The target was UPF0102 protein A2Y40_02925, from an unclassified member of Candidatus Margulisiibacteriota. Its site combined one end of a helix, the loop and strand that follow, and the hydrophobic C-terminal tail.

Target sequence: MTTISKNIGDSGELLASQYLTEKSYIIRETNYHSKYGEIDLIAQDADTLVFVEVKNYSKSNYISLYNAISKHKQQKIIRTAKKYLLDKQIADMPSRFDVVLFEEGHFIEHIEGAFFI

The starting binder, a 124-residue nanobody: QVQLVESGGGLVQPGGSLRLSCAASGFTFSINEMAWFRQAPGKEREGVSWLSISDGSTTYVDSVKDRFTISRHNANNTVYLQMNMLKPEDTAIYYCAAFVRRLEGGRRVTRGYWGQGTQVTVSS

In silico complex, binder last:
């Protein structure tokens, strides 16, 4: 249960899940954690596995709305994704890294293939 | 089809050395990165070392830094993990992995592959 006073992280991920489901993605995992980092959502778009970072900005963070994910954060996501593939014994399946952006809970953009290995 | 075959595992005393090999075959695309992972009994699988094929850069998890060296032989698509100053904590099944970047339907995607693993046991 999310609190009314702190909904940014939780509400962003729930909004992204709803958005992706409406686009016929299958949600496989939420808040997947490893010792390397975390992945907000792991979804499937037809035959493609999609590792999703969700950003939900407040209006007071206008300048940061379009900031790229740092190289450090990208590496944590990439390493966590590689571990996921090995743990689930997933071989020879296409995967990509997406970003879904919200501002004050309103959808802004879905960036497919936002970064690479 | 694509295969990764590990070899070189075995039993060794603490302080000893082993060299693991990983032969990659059946790839019709260029491999972008090769890596070693390991899984100790009762533990989660963890990454050990990574080698970028394009620029030769290497990365190591802190617990093996300065003891393990990843390298490759370009002519035969073979990657090695030289393991020195081995400790009981290094006991694990070691897996070789390969990651490729591809264009599929105009979209950049990543595909991953791994081998069956080779056992390394460090015990007196």
């Amino acid at each position: 249960m999310t609190t009314i006073s702190k909904n940014i992280g939780d509400s962003g991920e729930l909004l992204a899940s709803q958005y992706l489901t409406e686009k016929s993605y299958i949600i496989r995992e939420t808040n997947y954690h490893s010792k390397y980092g975390e992945i907000d959502l792991i979804a499937q778009d037809a035959d493609t596995l999609v590792f999703v970072e969700v950003k939900n900005y407040s209006k007071s963070n206008y300048i940061s709305l379009y900031n790229a994910i740092s190289k450090h954060k990208q590496q944590k996501i990439i390493r966590t994704a590689k571990k996921y593939l090995l743990d689930k014994q997933i071989a020879d399946m296409p995967s990509r890294f997406d970003v879904v952006l919200f501002e004050e809970g309103h959808f802004i953009e879905h960036i497919e293939g936002a970064f690479f290995i | 089809q694509v295969q990764l075959v590990e070899s070189g595992g075995g039993l060794v005393q603490p302080g000893g050395s082993l060299r693991l090999s990983c032969a990659a075959s059946g790839f019709t695309f260029s491999i972008n990165e090769m890596a070693w992972f390991r899984q100790a009994p009762g533990k989660e699988r963890e990454g050990v070392s990574w080698l970028s094929i394009s620029d030769g850069s290497t990365t190591y998890v802190d617990s093996v830094k300065d003891r393990f060296t990843i390298s490759r032989h370009n002519a035969n698509n073979t990657v090695y993990l030289q393991m020195n100053m081995l400790k009981p904590e290094d006991t694990a099944i070691y897996y070789c992995a390969a990651f490729v970047r591809r264009l599929e339907g105009g979209r950049r995607v990543t595909r991953g592959y791994w081998g069956q693993g080779t056992q390394v046991t460090v015990s007196s």

All structures and binding effects described here were computed, and none was measured. Numbering runs sequentially along each chain, without an antibody scheme.

In the starting model, the binder's CDR3 ran along target residues D92 to S95 and reached F116 and I117 in the tail. Its CDR1 and framework met the target helix around K82, K83 and L86.

## Trial 1: T59->Q and F99->L

In the binder, CDR2 residue T59 grazed target R79, while CDR3 residue F99 lay against target K82 and I117. The binder bearing T59->Q and F99->L was predicted to fall far short of the starting design. It had no reliable pose from which to read contacts. Leucine may have been a poor substitute for the broad ring between helix and tail, but the swaps were not separated.

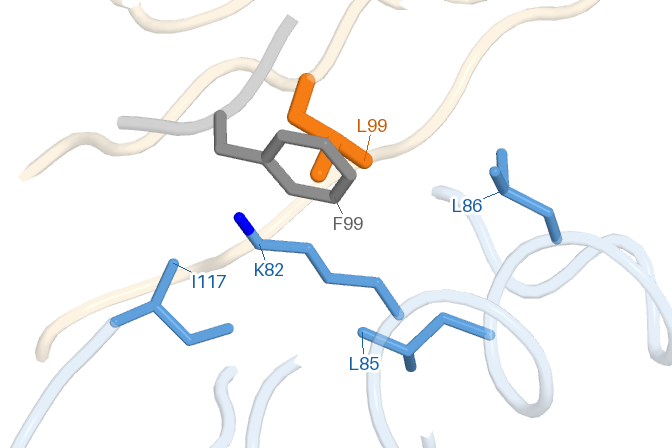
F99->L beside target K82, L85, L86 and I117, with the old side chain gray, the new one orange and target residues blue. In every panel, a dashed line is a polar contact in that particular model; the discussion ignores those that don't recur across predictions.

## Trial 2: T59->W and F99->T

T59->W put a large ring near target R79, and F99->T shrank the side chain resting on target K82 and I117. When assessed, this binder was predicted to do much worse than the starting design, and it could not be placed with confidence. Losing F99 was again a plausible cause, although the tryptophan could also have crowded the interface.

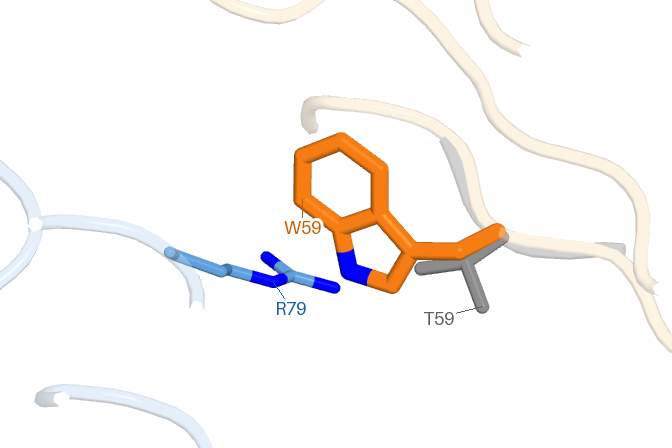
T59->W near target R79, with the variant laid onto the earlier design's pose.

## Trial 3: R108->H and R111->E

In CDR3, R108 leaned on target F116. Binder R111 rested on target P94 and held target D92 through a salt bridge and a hydrogen bond to its backbone. In the presence of R108->H and R111->E, modelled binding appeared greatly diminished. No dependable pose emerged. A glutamate facing D92 would probably be repelled, though the histidine may have shared the blame.

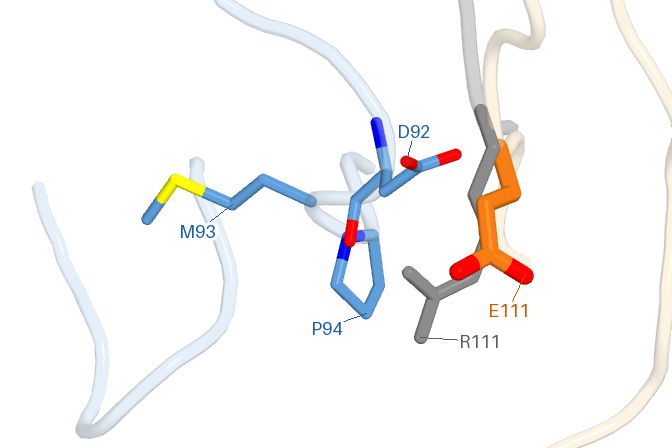
R111->E beside target D92, M93 and P94.

## Trial 4: R101->S and V109->L

CDR3 residue R101 lay on target F116 and hydrogen-bonded to the backbone of target I117, while binder V109 touched target P94. Following R101->S and V109->L, the binder was predicted to bind more strongly, and it became the current lead. The serine only brushed the tail, whereas the leucine kept P94 and also reached target R96. That longer hydrophobic reach may explain the gain, but neither swap was tried alone.

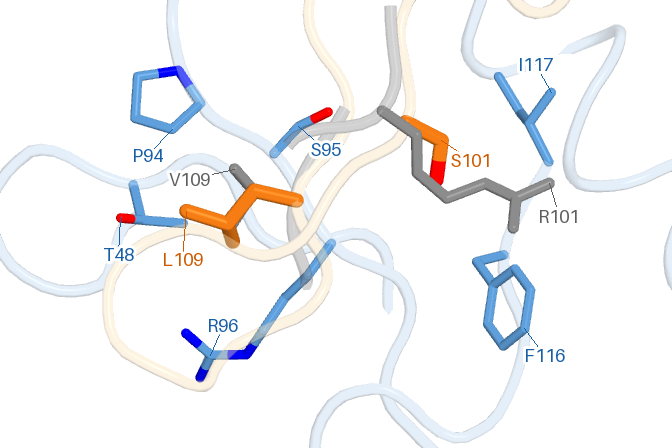
V109->L and R101->S with target P94, S95, R96, F116 and I117.

## Trial 5: S101->R and R108->L

S101->R restored arginine where serine skimmed the target's tail, and R108->L removed a charge lying against target F116. The variant's predicted interaction lost strength against the current lead. R101 recovered its earlier contacts and L108 still met F116, but binder W50 came away from target Y36. Either serine suited position 101 better or arginine offered something at 108 that leucine lacked; the contacts did not settle it.

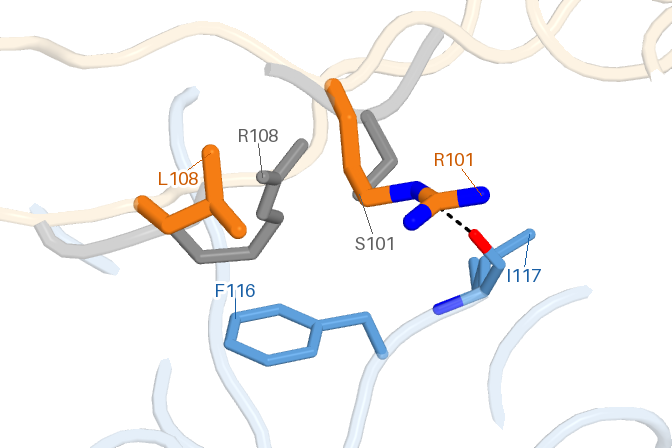
R108->L and S101->R beside target F116 and I117.

## Trial 6: N32->Y and T110->Q

N32 in CDR1 only just reached target I117. T110 in CDR3 sat against the same residue and hydrogen-bonded through its backbone to target S95. Computed binding after N32->Y and T110->Q was weaker than the current lead's. Yet Y32 pressed on I117, and Q110 kept the old contacts while adding target F97 and F116. Burying a polar amide among hydrophobic groups may have been costly, or the tyrosine may have fitted poorly.

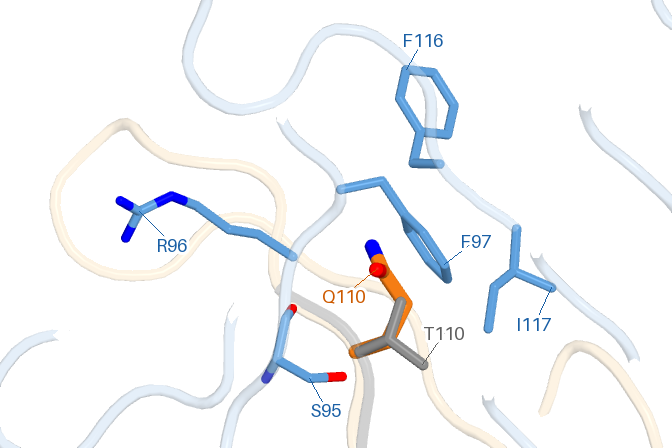
T110->Q among target S95, R96, F97, F116 and I117.

## Trial 7: T110->V

T110->V exchanged a hydroxyl for a methyl in the binder residue touching target S95 and I117. The binder bearing this swap underperformed the current lead in the prediction. Valine retained the I117 contact and the main-chain pairing with S95, but a further hydrogen bond from its backbone to S95 disappeared. It seemingly gave up a polar interaction without reaching any new surface in return.

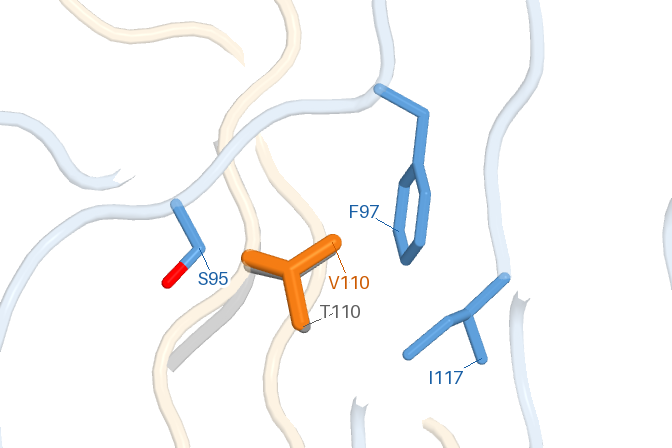
T110->V beside target S95, F97 and I117.

## Trial 8: F99->E and G112->I

Binder F99 covered target K82 and I117, and G112, further along CDR3, paired its backbone with that of target D92. Assessed with F99->E and G112->I, the binder was predicted to trail the current lead by a wide margin. Its placement was too uncertain to interpret. A carboxylate beside I117 and a branched residue in place of flexible glycine could each have disrupted the loop's fit.

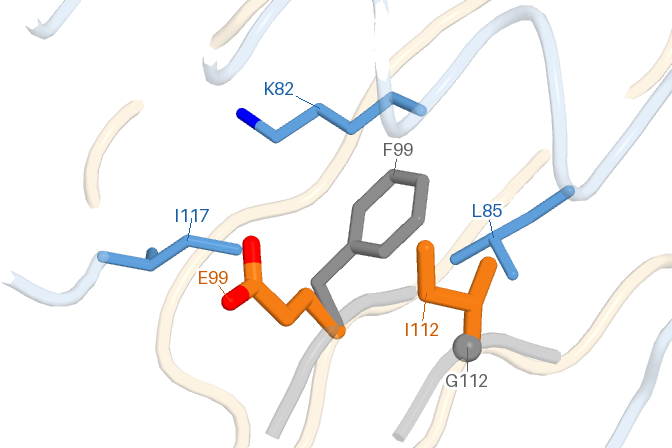
G112->I and F99->E near target K82, L85 and I117, with the variant laid onto the earlier design's pose.

## Trial 9: N32->D and G112->H

N32->D added a charge at the binder's glancing contact with target I117, and G112->H replaced the glycine bonded to target D92. With these swaps present, predicted binding appeared diminished relative to the current lead. D32 made no lasting contact. H112 met target L85 and I90 and bonded to the I90 backbone, but binder R111 and Y113 lost their polar links to D92. The added bulk may have nudged CDR3 off that aspartate.

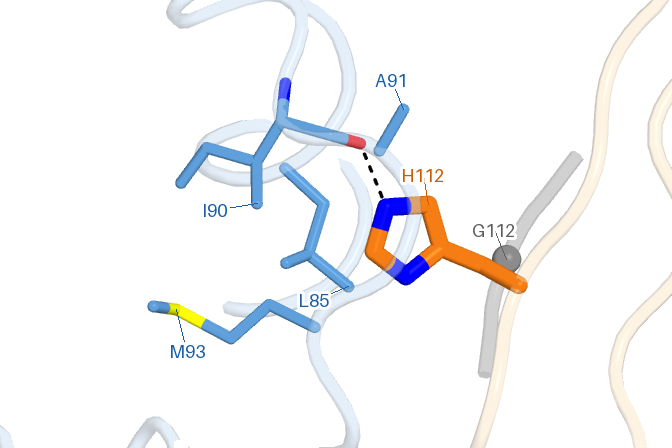
G112->H among target L85, I90, A91 and M93.

## Trial 10: Y113->G

Y113 in CDR3 lay against target D92 and hydrogen-bonded to it. Following Y113->G, the binder was expected to bind more weakly than the current lead. Glycine had no consistent contact with the target, and relief of a like-charge pairing between binder E44 and target D87 did not compensate. Removing the ring probably cost packing and loosened the loop.

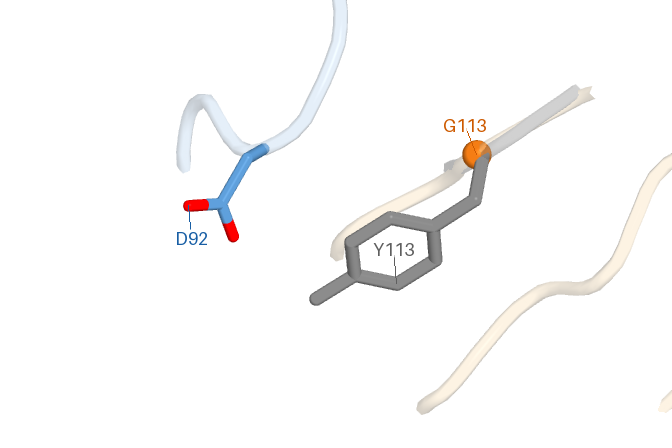
Y113->G beside target D92.

## Trial 11: T110->L and Y113->F

T110->L enlarged the side chain next to target S95 and I117, while Y113->F removed the hydroxyl from the ring on target D92. The variant's modelled interaction kept roughly the strength of the current lead, which stayed in place. L110 additionally reached target F97, and F113 remained against D92 without the hydrogen bond. Both swaps may have been nearly neutral, or a small gain may have offset a small loss.

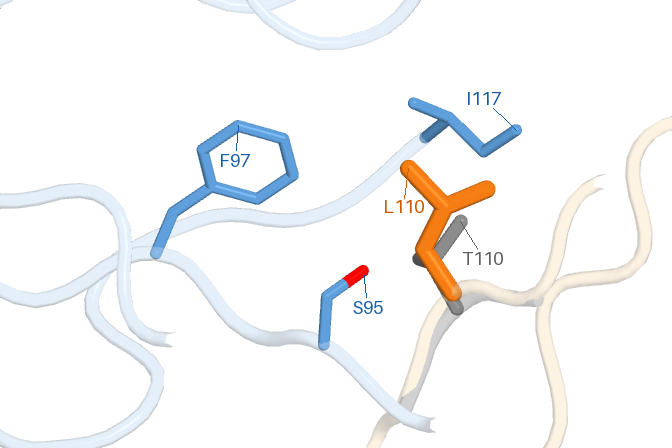
T110->L beside target S95, F97 and I117.

## Trial 12: T110->F

T110->F put an aromatic ring where the binder's threonine met target S95 and I117. Predicted binding after this swap was stronger, and the variant became the current lead. F110 kept the main-chain pairing with S95 and nestled among target F51, L85, F97 and I117. The ring seemed to fill a hydrophobic hollow between helix, strand and tail. That apparently outweighed losing the additional S95 hydrogen bond and the salt bridge from binder R107 to target D45.

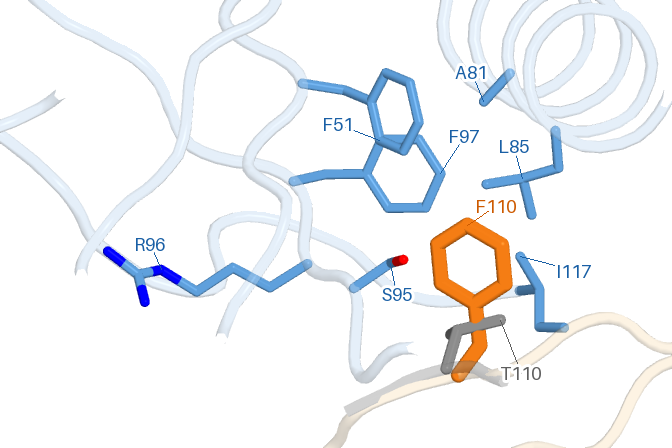
T110->F among target F51, L85, S95, F97 and I117.

## Trial 13: S101->N and Y113->F

In the new lead, binder S101 touched target I117, and binder Y113 still held target D92. The binder bearing S101->N and Y113->F was predicted to perform like the current lead, and neither swap was kept. N101 met target F116 and bonded to the I117 backbone, while F113 lost its hydrogen bond and binder F110 slipped off target L85. Together with trial 11, this suggested that the tyrosine's hydroxyl mattered little.

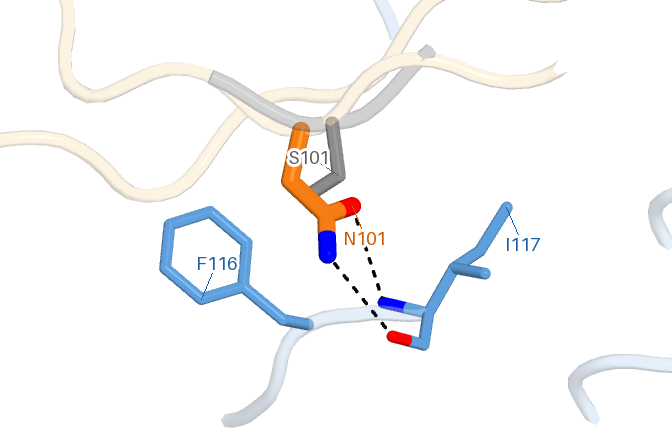
S101->N beside target F116 and I117.

## Trial 14: F29->S and E33->D

In CDR1, F29 had no persistent target contact, and E33 formed a salt bridge with target K82. Assessed with F29->S and E33->D, the binder was predicted to outperform the current lead and replaced it. S29 stayed clear of the target, while D33 kept the bridge and also packed against K82.

The pose shifted, bringing binder N32, F37 and W50 against target I117, A91 and K82, respectively. Framework salt bridges to target K83 and K35 were lost, as was a hydrogen bond to target L86. The shorter acid may have drawn the helix closer, though S29 could have helped by reshaping CDR1.

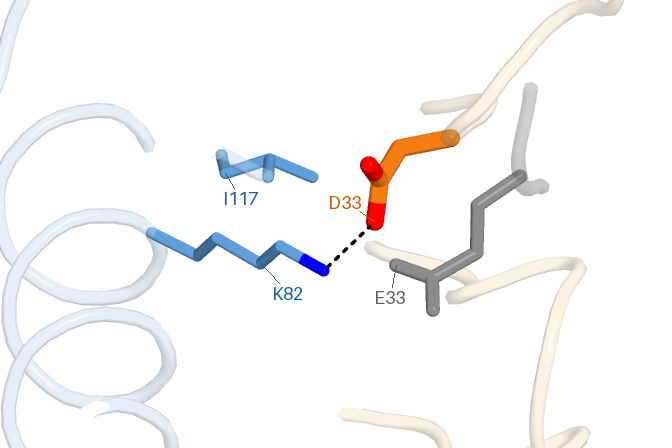
E33->D beside target K82 and I117.

## Trial 15: F110->G

Binder F110 now lay against target L85 and I117, still paired with the backbone of target S95. In the presence of F110->G, computed binding appeared sharply diminished from the current lead's. Glycine hydrogen-bonded to S95, but the side-chain packing vanished and the pose moved, undoing the packing of binder D33 on target K82. Backbone bonds apparently could not make up for an empty hollow.

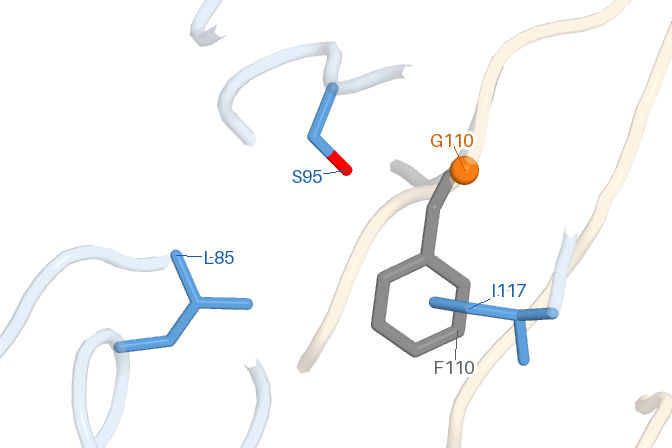
F110->G beside target L85, S95 and I117.

## Trial 16: R108->F and F110->L

R108->F replaced the arginine on target F116, and F110->L replaced the ring between target L85 and I117. This variant's interaction was predicted to lose strength against the current lead. F108 stayed on F116 and gained a main-chain bond with target G113. L110 kept S95 and I117 but missed L85, and binder R107 lost its bridge to target D45. Leucine probably underfilled the hollow, although its effect was not isolated.

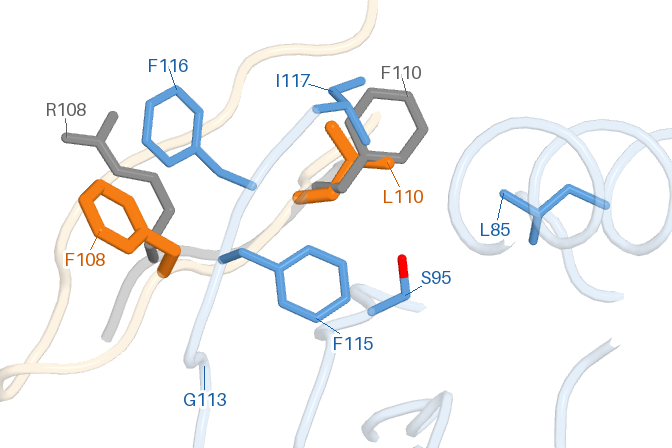
F110->L and R108->F with target L85, S95, G113, F116 and I117.

## Trial 17: F110->R

F110->R introduced a long, charged side chain where the binder's ring met target L85 and I117. Modelled binding after the swap was far weaker than the current lead's. No trustworthy pose was obtained, but burying a guanidinium group among hydrophobic residues would likely carry a heavy desolvation cost.

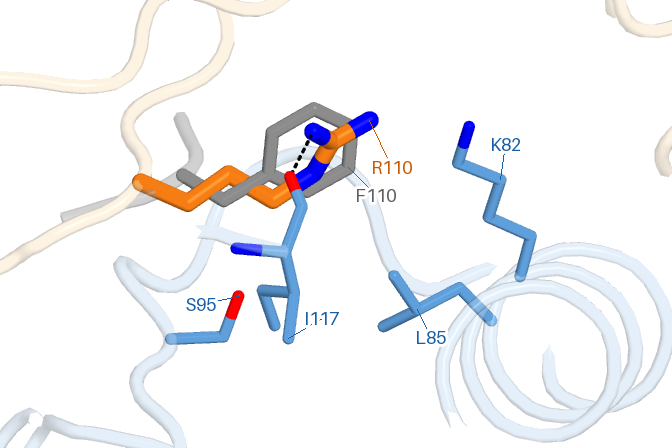
F110->R near target K82, L85, S95 and I117.

## Trial 18: F110->I

F110->I exchanged the ring on target L85 and I117 for a branched aliphatic side chain. Following this swap, the binder was predicted to bind much more weakly than the current lead. The pose shifted, and I110 touched target S95, F97 and I117 but not L85. These contacts hardly explained so large a drop. As with valine, a hydrophobic branch close to the backbone may have been the wrong shape for the hollow.

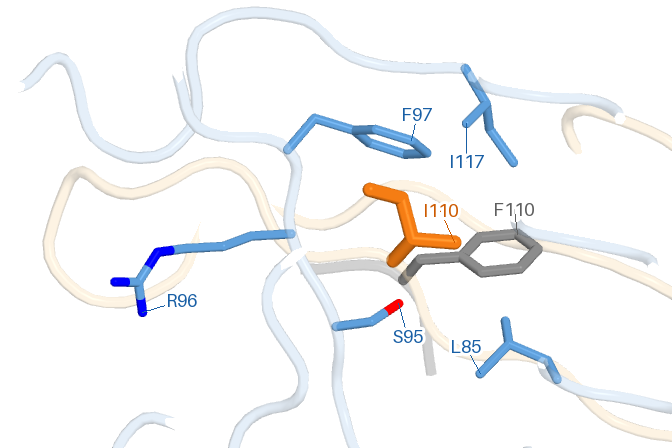
F110->I among target L85, S95, R96, F97 and I117.

## What the predictions favored

The best design came from trial 14 and carried F29->S, E33->D, R101->S, V109->L and T110->F. It was predicted to bind far better than the start, with a confidently modelled interface.

Final sequence: QVQLVESGGGLVQPGGSLRLSCAASGFTSSINDMAWFRQAPGKEREGVSWLSISDGSTTYVDSVKDRFTISRHNANNTVYLQMNMLKPEDTAIYYCAAFVSRLEGGRRLFRGYWGQGTQVTVSS

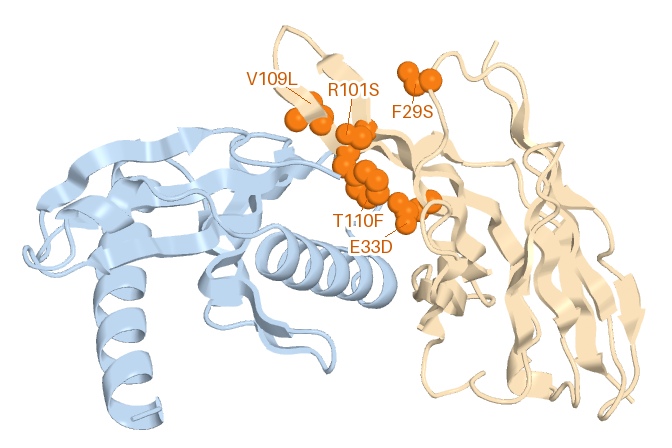
The final complex, with the target pale blue, the binder pale orange and side chains that differ from the start as orange spheres.

The predictions most clearly favored phenylalanine at binder position 110, with its ring against target L85 and I117 and its backbone paired with target S95. They also favored leucine at 109 over target P94 together with serine at 101 by the tail, and a short acid at 33 against target K82 together with serine at 29. Those gains were seen only as pairs.

Around this core, binder F37, W50, T59 and V61 enclosed target L86. Binder R107 bridged to target D45 and E112, while binder R108 and R111 laid their long side chains on target F116 and P94, respectively.

The predictions argued against glycine, arginine, valine or isoleucine at binder position 110, and against stripping the ring from 113, where phenylalanine appeared tolerated. On the weaker evidence of paired swaps, they also favored keeping the binder's aromatic F99, its flexible G112 and its arginines at 108 and 111. Added contacts alone often brought no predicted gain, so the better guide for this target was a side chain whose shape and polarity matched its surroundings.